Mutations in a minibinder directed at an AMP-binding protein

The target was an AMP-binding protein from Enterobacterales.

Target sequence: AQLVMAPPDAHRDPEALQQLFARYKVTTTHFVPSMLAAFVAALDHPAAIACCASLRNVFCSGAALPTDLSRSWETLTRVPLHNL

Starting binder sequence: PPNLPMVEVRLPGGETVFMNPGRPTAELHAPYSGDLEEDARRAARRLQRVFNRRFPDYVFTATVERDGEVMIVRIDVRPN

A model of the two together, with the target as the first chain:
């Protein structure tokens, strides 16, 4: 197993996250809801969605997770989203 | 590879990661601030300690390497 530790601002940059997901074949990551919303908004074309192909589990915590956001995530990626 | 459960681990900075230490998984974590190299070494020590305590039938070894702007904490597993 491995933990990929990115620079502090990477979670604020959806394109950087897409590239990291693809480069390291990321299987697992965690979001707070505001960062998840920004990331989902950037899944607006097939190449962006394809960067999520290795994801198996995504966790979300820290604030209330809007139902529409959770549904959009799972519709676009088909990856389980775990609300903590 | 051993069939181990996903483990929730709180890192020294207070953030949480979810890892399956027995599988070829890759978790992405982006801390809010701090020294990335030091944070990676602290994470490696915490993960090694937690996994060896939780799964005593195995020996876990954590190593740290830099890959460009990211730090990789690699967890290797072998039978105890």
């Amino acid at each position: 197993a491995q933990l990929v530790m990115a620079p502090p601002d990477a979670h604020r940059d959806p394109e950087a996250l897409q590239q990291l997901f693809a480069r390291y074949k990321v299987t697992t990551t965690h979001f707070v809801p505001s960062m998840l919303a920004a990331f989902v908004a950037a899944l607006d074309h097939p190449a962006a969605i394809a960067c999520c192909a290795s994801l198996r589990n995504v966790f979300c915590s820290g604030a209330a997770l809007p139902t529409d956001l959770s549904r959009s995530w799972e519709t676009l990626t088909r990856v389980p989203l775990h609300n903590l | 590879p051993p069939n181990l459960p996903m483990v929730e681990v709180r890192l020294p900075g207070g953030e949480t990661v979810f890892m399956n230490p027995g599988r070829p998984t890759a978790e992405l974590h982006a801390p809010y601030s701090g020294d990335l190299e030091e944070d990676a070494r602290r994470a490696a020590r915490r993960l090694q300690r937690v996994f060896n305590r939780r799964f005593p039938d195995y020996v876990f070894t954590a190593t740290v390497e830099r890959d460009g702007e990211v730090m990789i904490v690699r967890i290797d597993v072998r039978p105890n």

All structures and mutational effects described here were computed, and none was measured experimentally.

1. The starting binder served as the first parent sequence and received F18I+T25V+P31F. Its Phe18 lay against target Phe59 and Leu84, Thr25 shared a backbone hydrogen bond with target Gln2, and Pro31 made little contact. The modelled interaction was essentially unchanged. Ile18 kept both partners, while Phe31 gained contact with target Met5 and Ala6, perhaps offsetting the disengagement of Val25.

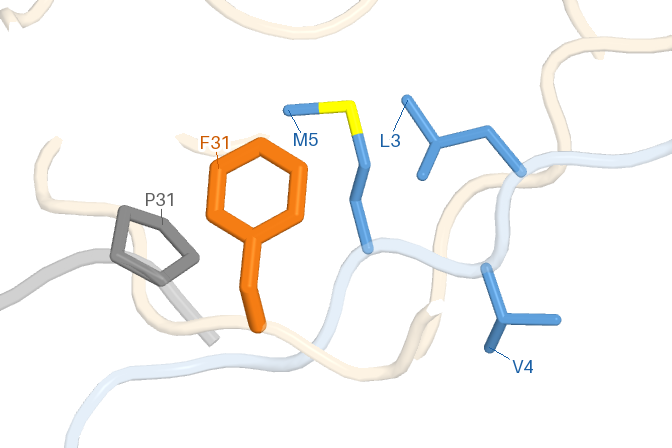
P31F near target Leu3, Val4 and Met5, with the old binder overlaid on the new pose (old side chain gray, new orange, target blue). The close-ups each come from a single predicted structure, whose polar contacts are dashed; the text counts only contacts that most of the models share.

2. M19H+A26Q+A40V altered Met19, which covered target Ala1 to Leu3; Ala26, which touched target Gln2 and bonded to its Thr27 and Thr28 neighbors in the fold; and Ala40, which grazed target Met5. The combination was computed to be highly unfavorable. No reliable binding arrangement emerged, possibly because glutamine crowded the backbone pairing.

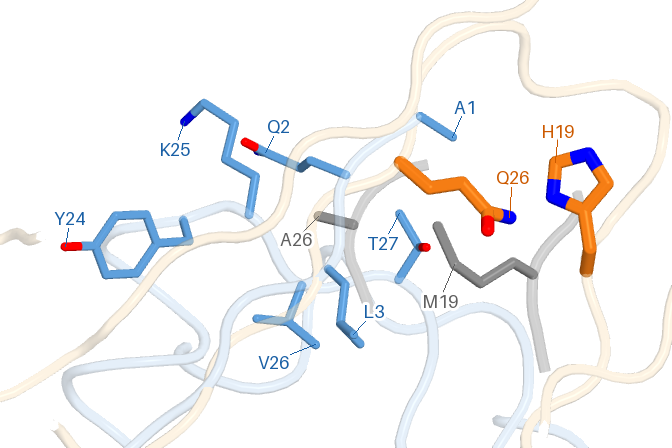
A26Q and M19H overlaid on the parent pose, near target Ala1 to Leu3 and Tyr24 to Thr27.

3. A26P+R74I replaced Ala26 again, along with Arg74, a hydrogen-bond partner of target Gln2. The modelled interaction became much weaker, and the binder could not be placed with confidence. Proline lacks an amide hydrogen and probably interrupted strand pairing.

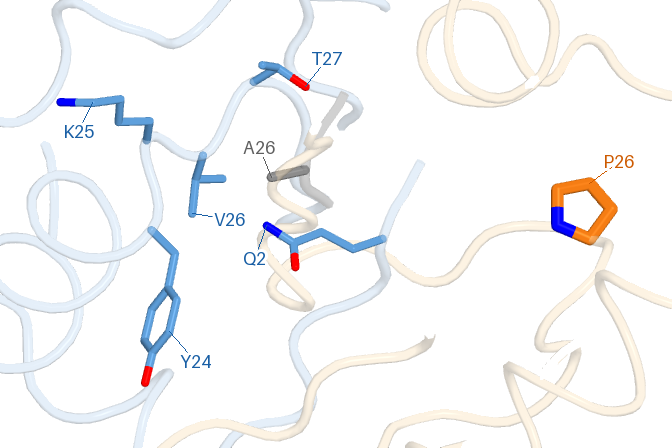
A26P overlaid on the parent pose, near target Gln2, Val26 and Thr27.

4. M19F+A26S changed two residues adjoining target Gln2. Predicted binding stayed level. Phe19 preserved the methionine's contacts, and Ser26 added hydrogen bonds to target Gln2 and Tyr24, although binder Arg23 lost its bond to target Ala1. Serine was apparently small enough to fit.

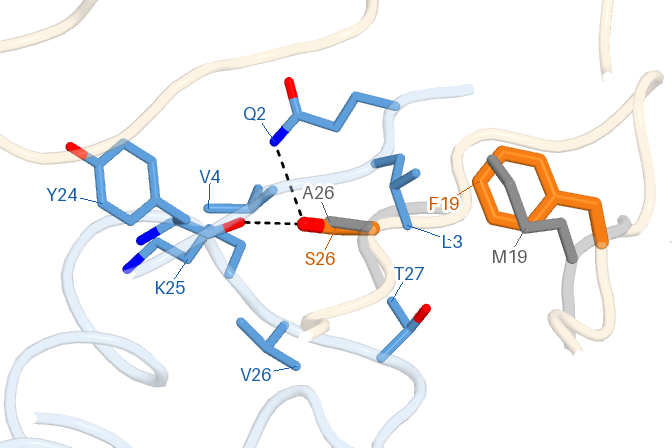
A26S and M19F with target Gln2, Leu3, Tyr24 and Val26.

5. D39Y+A43V enlarged two helix residues that scarcely reached target Met5. The computed effect was neutral. Both now rested against that methionine, suggesting that extra coverage there offered little.

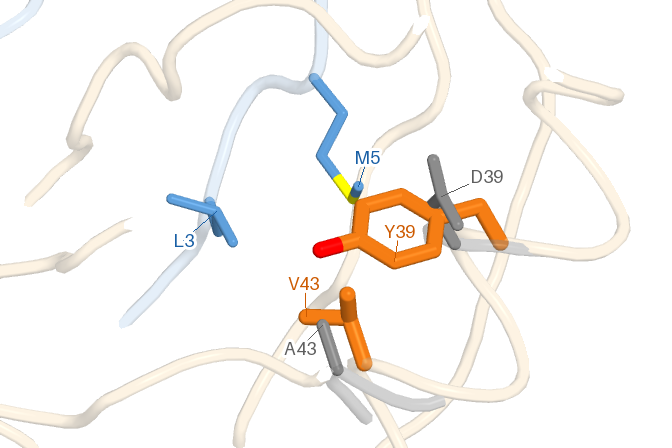
A43V and D39Y with target Leu3 and Met5.

6. F18D+M19T+E69I replaced the ring on target Phe59 and Leu84, the methionine over the target's first three residues, and a glutamate near target Pro7. The modelled interaction held steady. Asp18 and Thr19 largely withdrew, while Ile69 met target Pro7. Either the lost packing was dispensable or the new contact compensated.

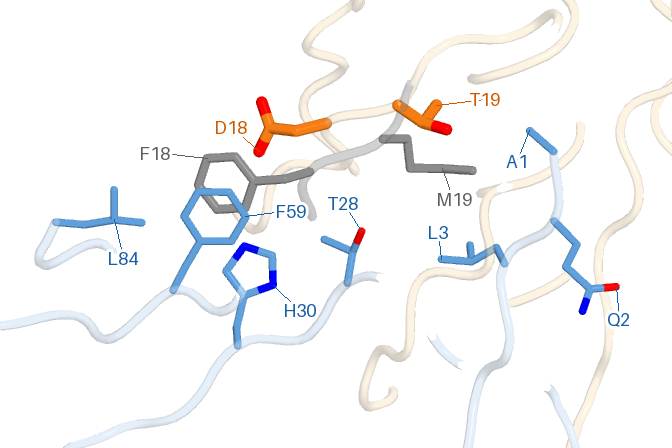
F18D and M19T with target Ala1, Leu3, Phe59 and Leu84.

7. A26S+L28F+R74M changed two partners of target Gln2 together with Leu28, which occupied a pocket formed by target Val4, Leu20, Phe21 and Val26. No appreciable change was predicted. Phe28 additionally reached target Ala6 and Leu17, Ser26 repeated its earlier bonds, and Met74 traded a hydrogen bond for packing. The pocket seemed to have room for an aromatic ring.

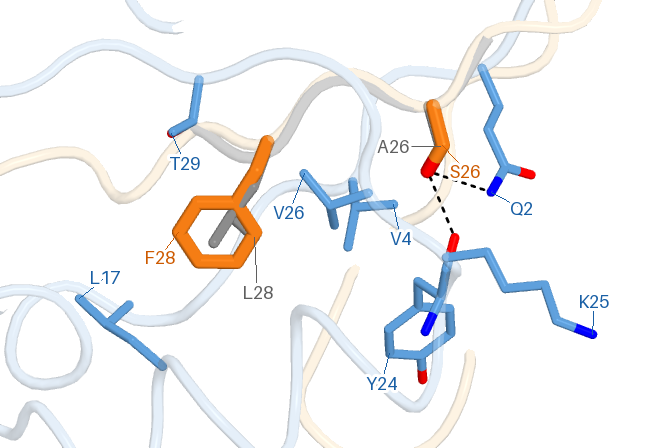
L28F and A26S with target Gln2, Val4, Leu17 and Val26.

8. In T25Y+H29L+S33I, the outgoing Thr25 paired with the target backbone at Gln2, His29 did so at Val4 and Ala6, and Ser33 brushed target Pro8. These mutations were computed to be strongly unfavorable. No dependable complex was obtained, leaving the cause unresolved.

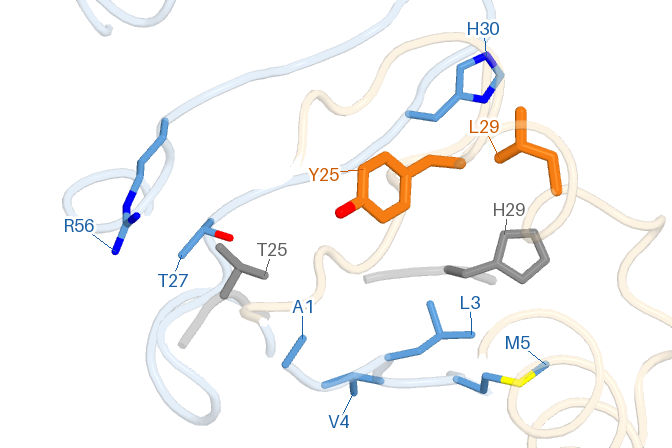
H29L and T25Y overlaid on the parent pose, near target Ala1, Leu3, Val4 and Met5.

9. M19L+A26L+V73M revisited the two residues beside target Gln2 and added Val73, a backbone partner of target Leu3. Predicted binding weakened sharply. Leu26 spread onto target Val4, Tyr24 and Val26, while binder Leu28 lost target Val26 and its bonds to target Thr28 and Thr29. Bulk at position 26 may have displaced this neighbor, although Leu19 also lost packing.

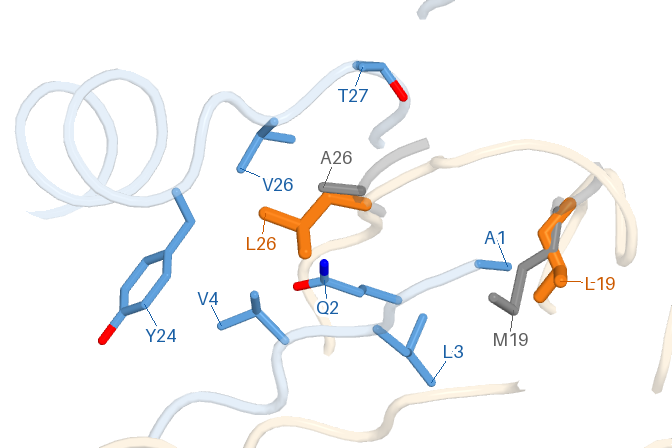
A26L and M19L with target Gln2, Val4, Tyr24 and Val26.

10. L36Y+V73N exchanged Leu36, which lay on target Met5 and Ala6, and the valine paired with target Leu3. The variant was computed to be comparable to the parent sequence. Tyr36 hydrogen-bonded to target Met5 and extended to target Pro7 and Pro8. Asn73 retained the backbone pairing, which may explain its tolerance.

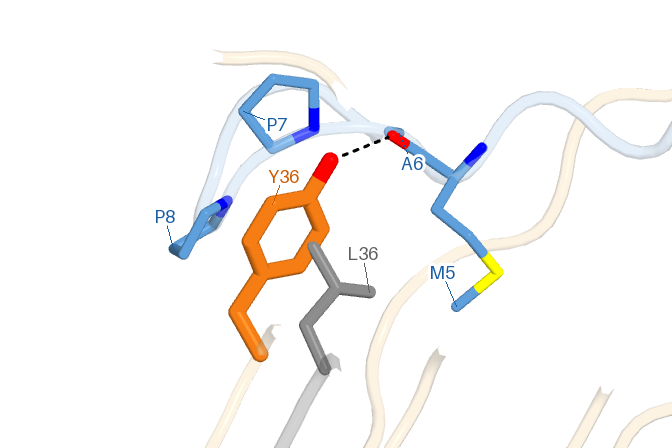
L36Y with target Met5 to Pro8.

11. L28D+L36F+I75R changed the pocket leucine, the leucine on target Met5 and Ala6, and Ile75, which held target Ala1. A far weaker modelled interaction resulted, with no convincing placement. Burying aspartate among hydrophobic side chains was a likely cause, though it was not tested alone.

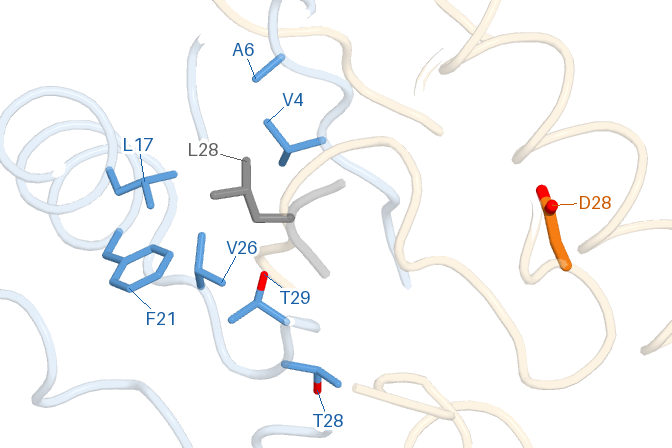
L28D overlaid on the parent pose, near target Val4, Leu17, Phe21 and Val26.

12. V70Y+R74I replaced Val70, seated against target Val4, Ala6 and Tyr24, and the arginine bonded to target Gln2. The pair was computed to be very unfavorable. Tyr70 exchanged target Val4 for Pro7 and Leu20, Ile74 hardly made contact, and binder Leu28 lost its bond to target Thr28. Tyrosine may have crowded the pocket, but R74I had also featured in the large loss of round 3.

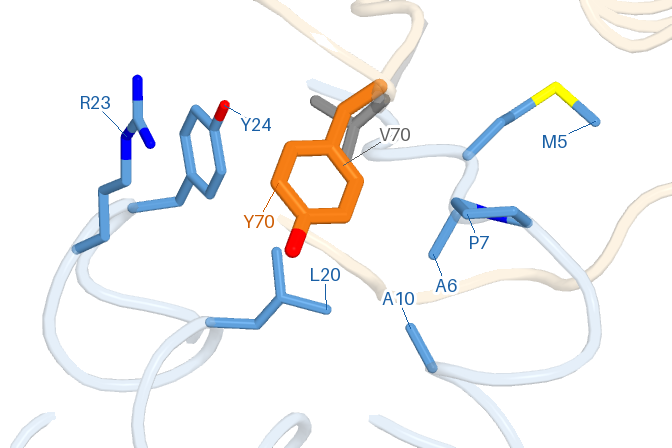
V70Y with target Ala6, Pro7, Leu20 and Tyr24.

13. E27V+Y32T altered Glu27, which paired with target Gln2 and Val4 while lying on target Leu3 and Thr28, and Tyr32, which touched target His11. The modelled interaction became stronger, and this variant became the parent sequence. Both positions kept their partners, while binder Met6 reached target Phe59 and binder Ala30 reached target Ala10. Valine favors strands and plausibly suited the nonpolar neighbor better than glutamate, but the two mutations were not separated.

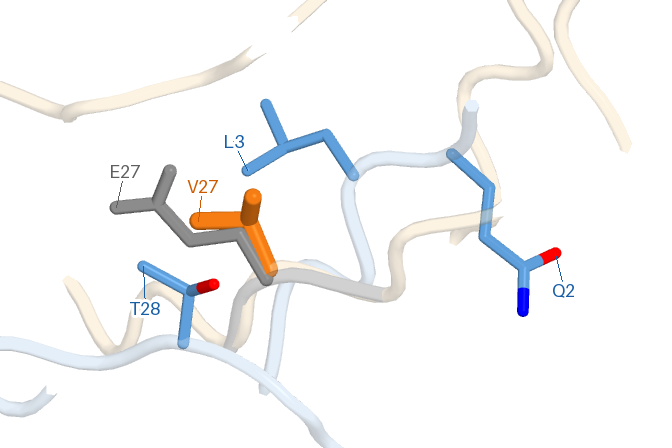
E27V with target Gln2, Leu3 and Thr28.

14. A26I+I75K changed the alanine paired with target Thr27 and Thr28 and the isoleucine on target Ala1. Relative to the new parent sequence, predicted binding was weaker. Both residues kept their contacts, and Ile26 added target Lys25 and Val26, so the contacts did not explain the decline.

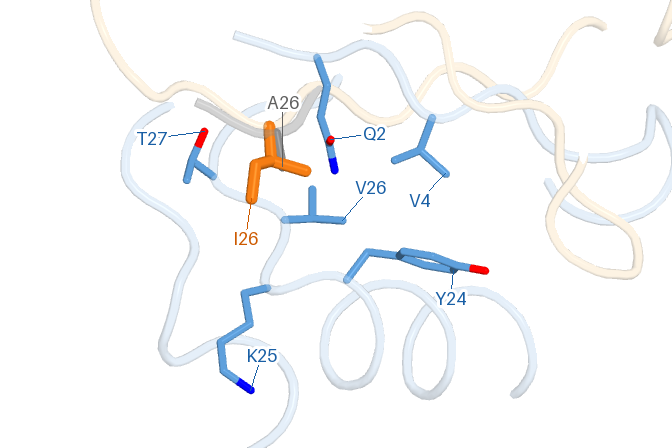
A26I with target Gln2, Lys25, Val26 and Thr27.

15. A30Q+I75W replaced Ala30, beside target Ala10 and His11, and again the isoleucine on target Ala1. The computed effect was unfavorable. Trp75 gained target Gln2 and Leu3, but binder Met19 lost target Ala1 and Leu3, and Gln30 lost target Ala10. The larger side chains may have displaced existing packing.

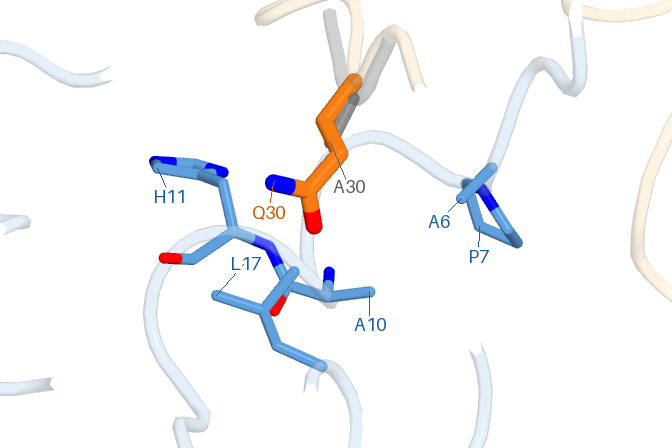
A30Q with target Ala6, Ala10 and His11.

16. F18Y+L28I modified the ring on target Phe59 and Leu84 and the pocket leucine. The modelled interaction weakened. Tyr18 added target His30, whereas Ile28 left the pocket and paired with target Val4 and Ala6. This suggested a slipped strand register, perhaps because a beta-branched residue fitted the pocket poorly.

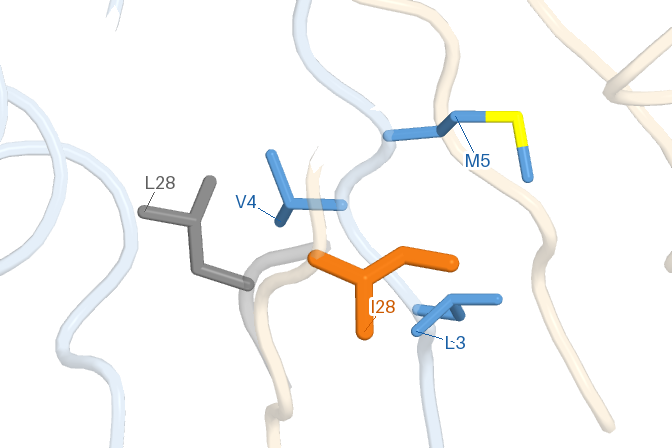
L28I near target Leu3, Val4 and Met5, with the old binder overlaid on the new pose.

17. T25V+L28F+D39E changed the threonine paired with target Gln2, the pocket leucine and an aspartate grazing target Met5. The set was computed to be favorable and was carried forward in the parent sequence. Val25 added packing on target Ala1, Phe28 gained target Ala6 and Leu17 while giving up Val4, and Glu39 remained peripheral. Better hydrophobic filling was plausible, yet T25V and L28F had each appeared in neutral rounds, so context probably mattered.

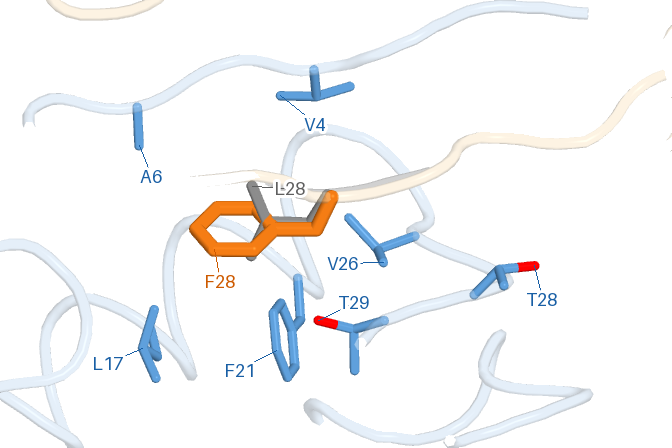
L28F with target Ala6, Leu17, Phe21 and Val26.

18. F28E+E69P+V73L replaced the pocket phenylalanine, the glutamate skimming target Pro7 and the valine on target Leu3. Predicted binding fell steeply. Glu28 hydrogen-bonded to target His11 but lost much of the pocket and its backbone bond to target Thr28, while the other two positions kept their contacts. As in round 11, a carboxylate appeared ill suited here.

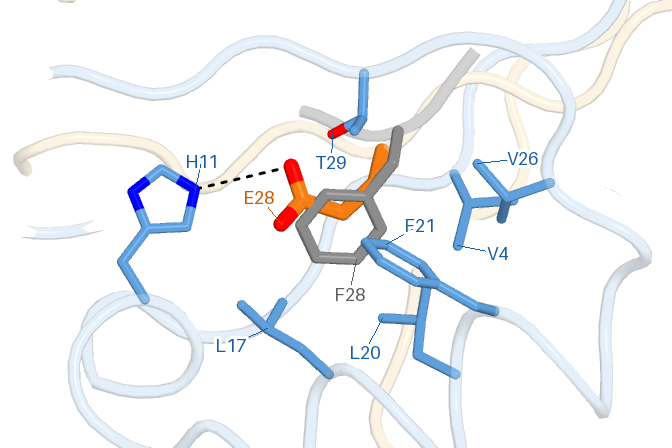
F28E with target His11, Leu17, Leu20 and Phe21.

19. M19L+H29A+P31R altered Met19, on target Ala1 and Leu3, and His29 and Pro31, both now against target Met5. The modelled interaction grew weaker. Ala29 kept its backbone bonds and Arg31 added one to target Ala6, but all three positions lost their packing, which probably outweighed that gain.

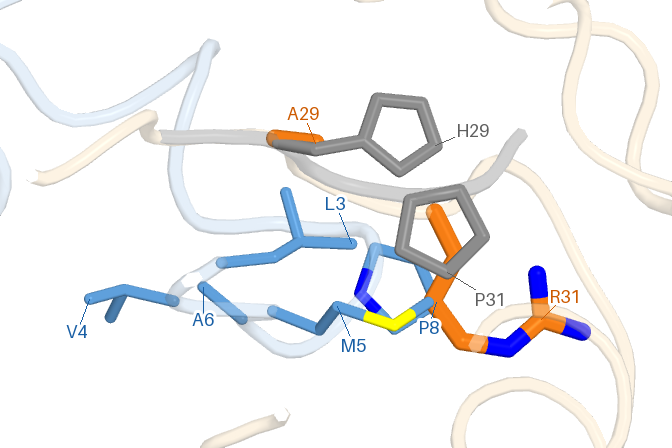
H29A and P31R with target Val4, Met5 and Ala6.

The best design came from round 17. It carried T25V+E27V+L28F+Y32T+D39E and had a confidently modelled interface, predicted to be stronger than that of the starting binder.

Final binder sequence: PPNLPMVEVRLPGGETVFMNPGRPVAVFHAPTSGDLEEEARRAARRLQRVFNRRFPDYVFTATVERDGEVMIVRIDVRPN

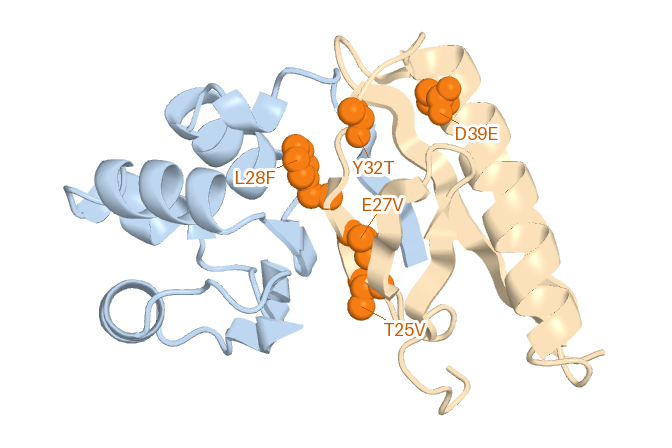
The final complex, with the target pale blue, the binder pale orange and side chains differing from the start as orange spheres.

Overall, the predictions favored a binder that flanked target Ala1 to Ala6 with two backbone-paired strands, binder residues 25 to 29 and 71 to 75, the first also pairing with target Thr27 and Thr28. Binder position 28 called for leucine or phenylalanine in the pocket around target Leu20, Phe21 and Val26, and position 26 for a small alanine or serine. Valines at 25 and 27 belonged to the favorable combinations. The best design also retained His29 on target Met5, compact hydrophobic residues at 70, 72 and 75, Arg74 bonded to target Gln2, and a salt bridge from Asp67 to target Arg23.

The predictions argued against acidic residues or isoleucine at binder position 28, proline or bulk at 26, tyrosine at 70, isoleucine at 74, basic residues or tryptophan at 75, and replacement of His29, although each was tested only alongside other mutations. Additional contacts were often neutral, and they did not rescue variants in which residue 28 lost its backbone pairing with target Thr28.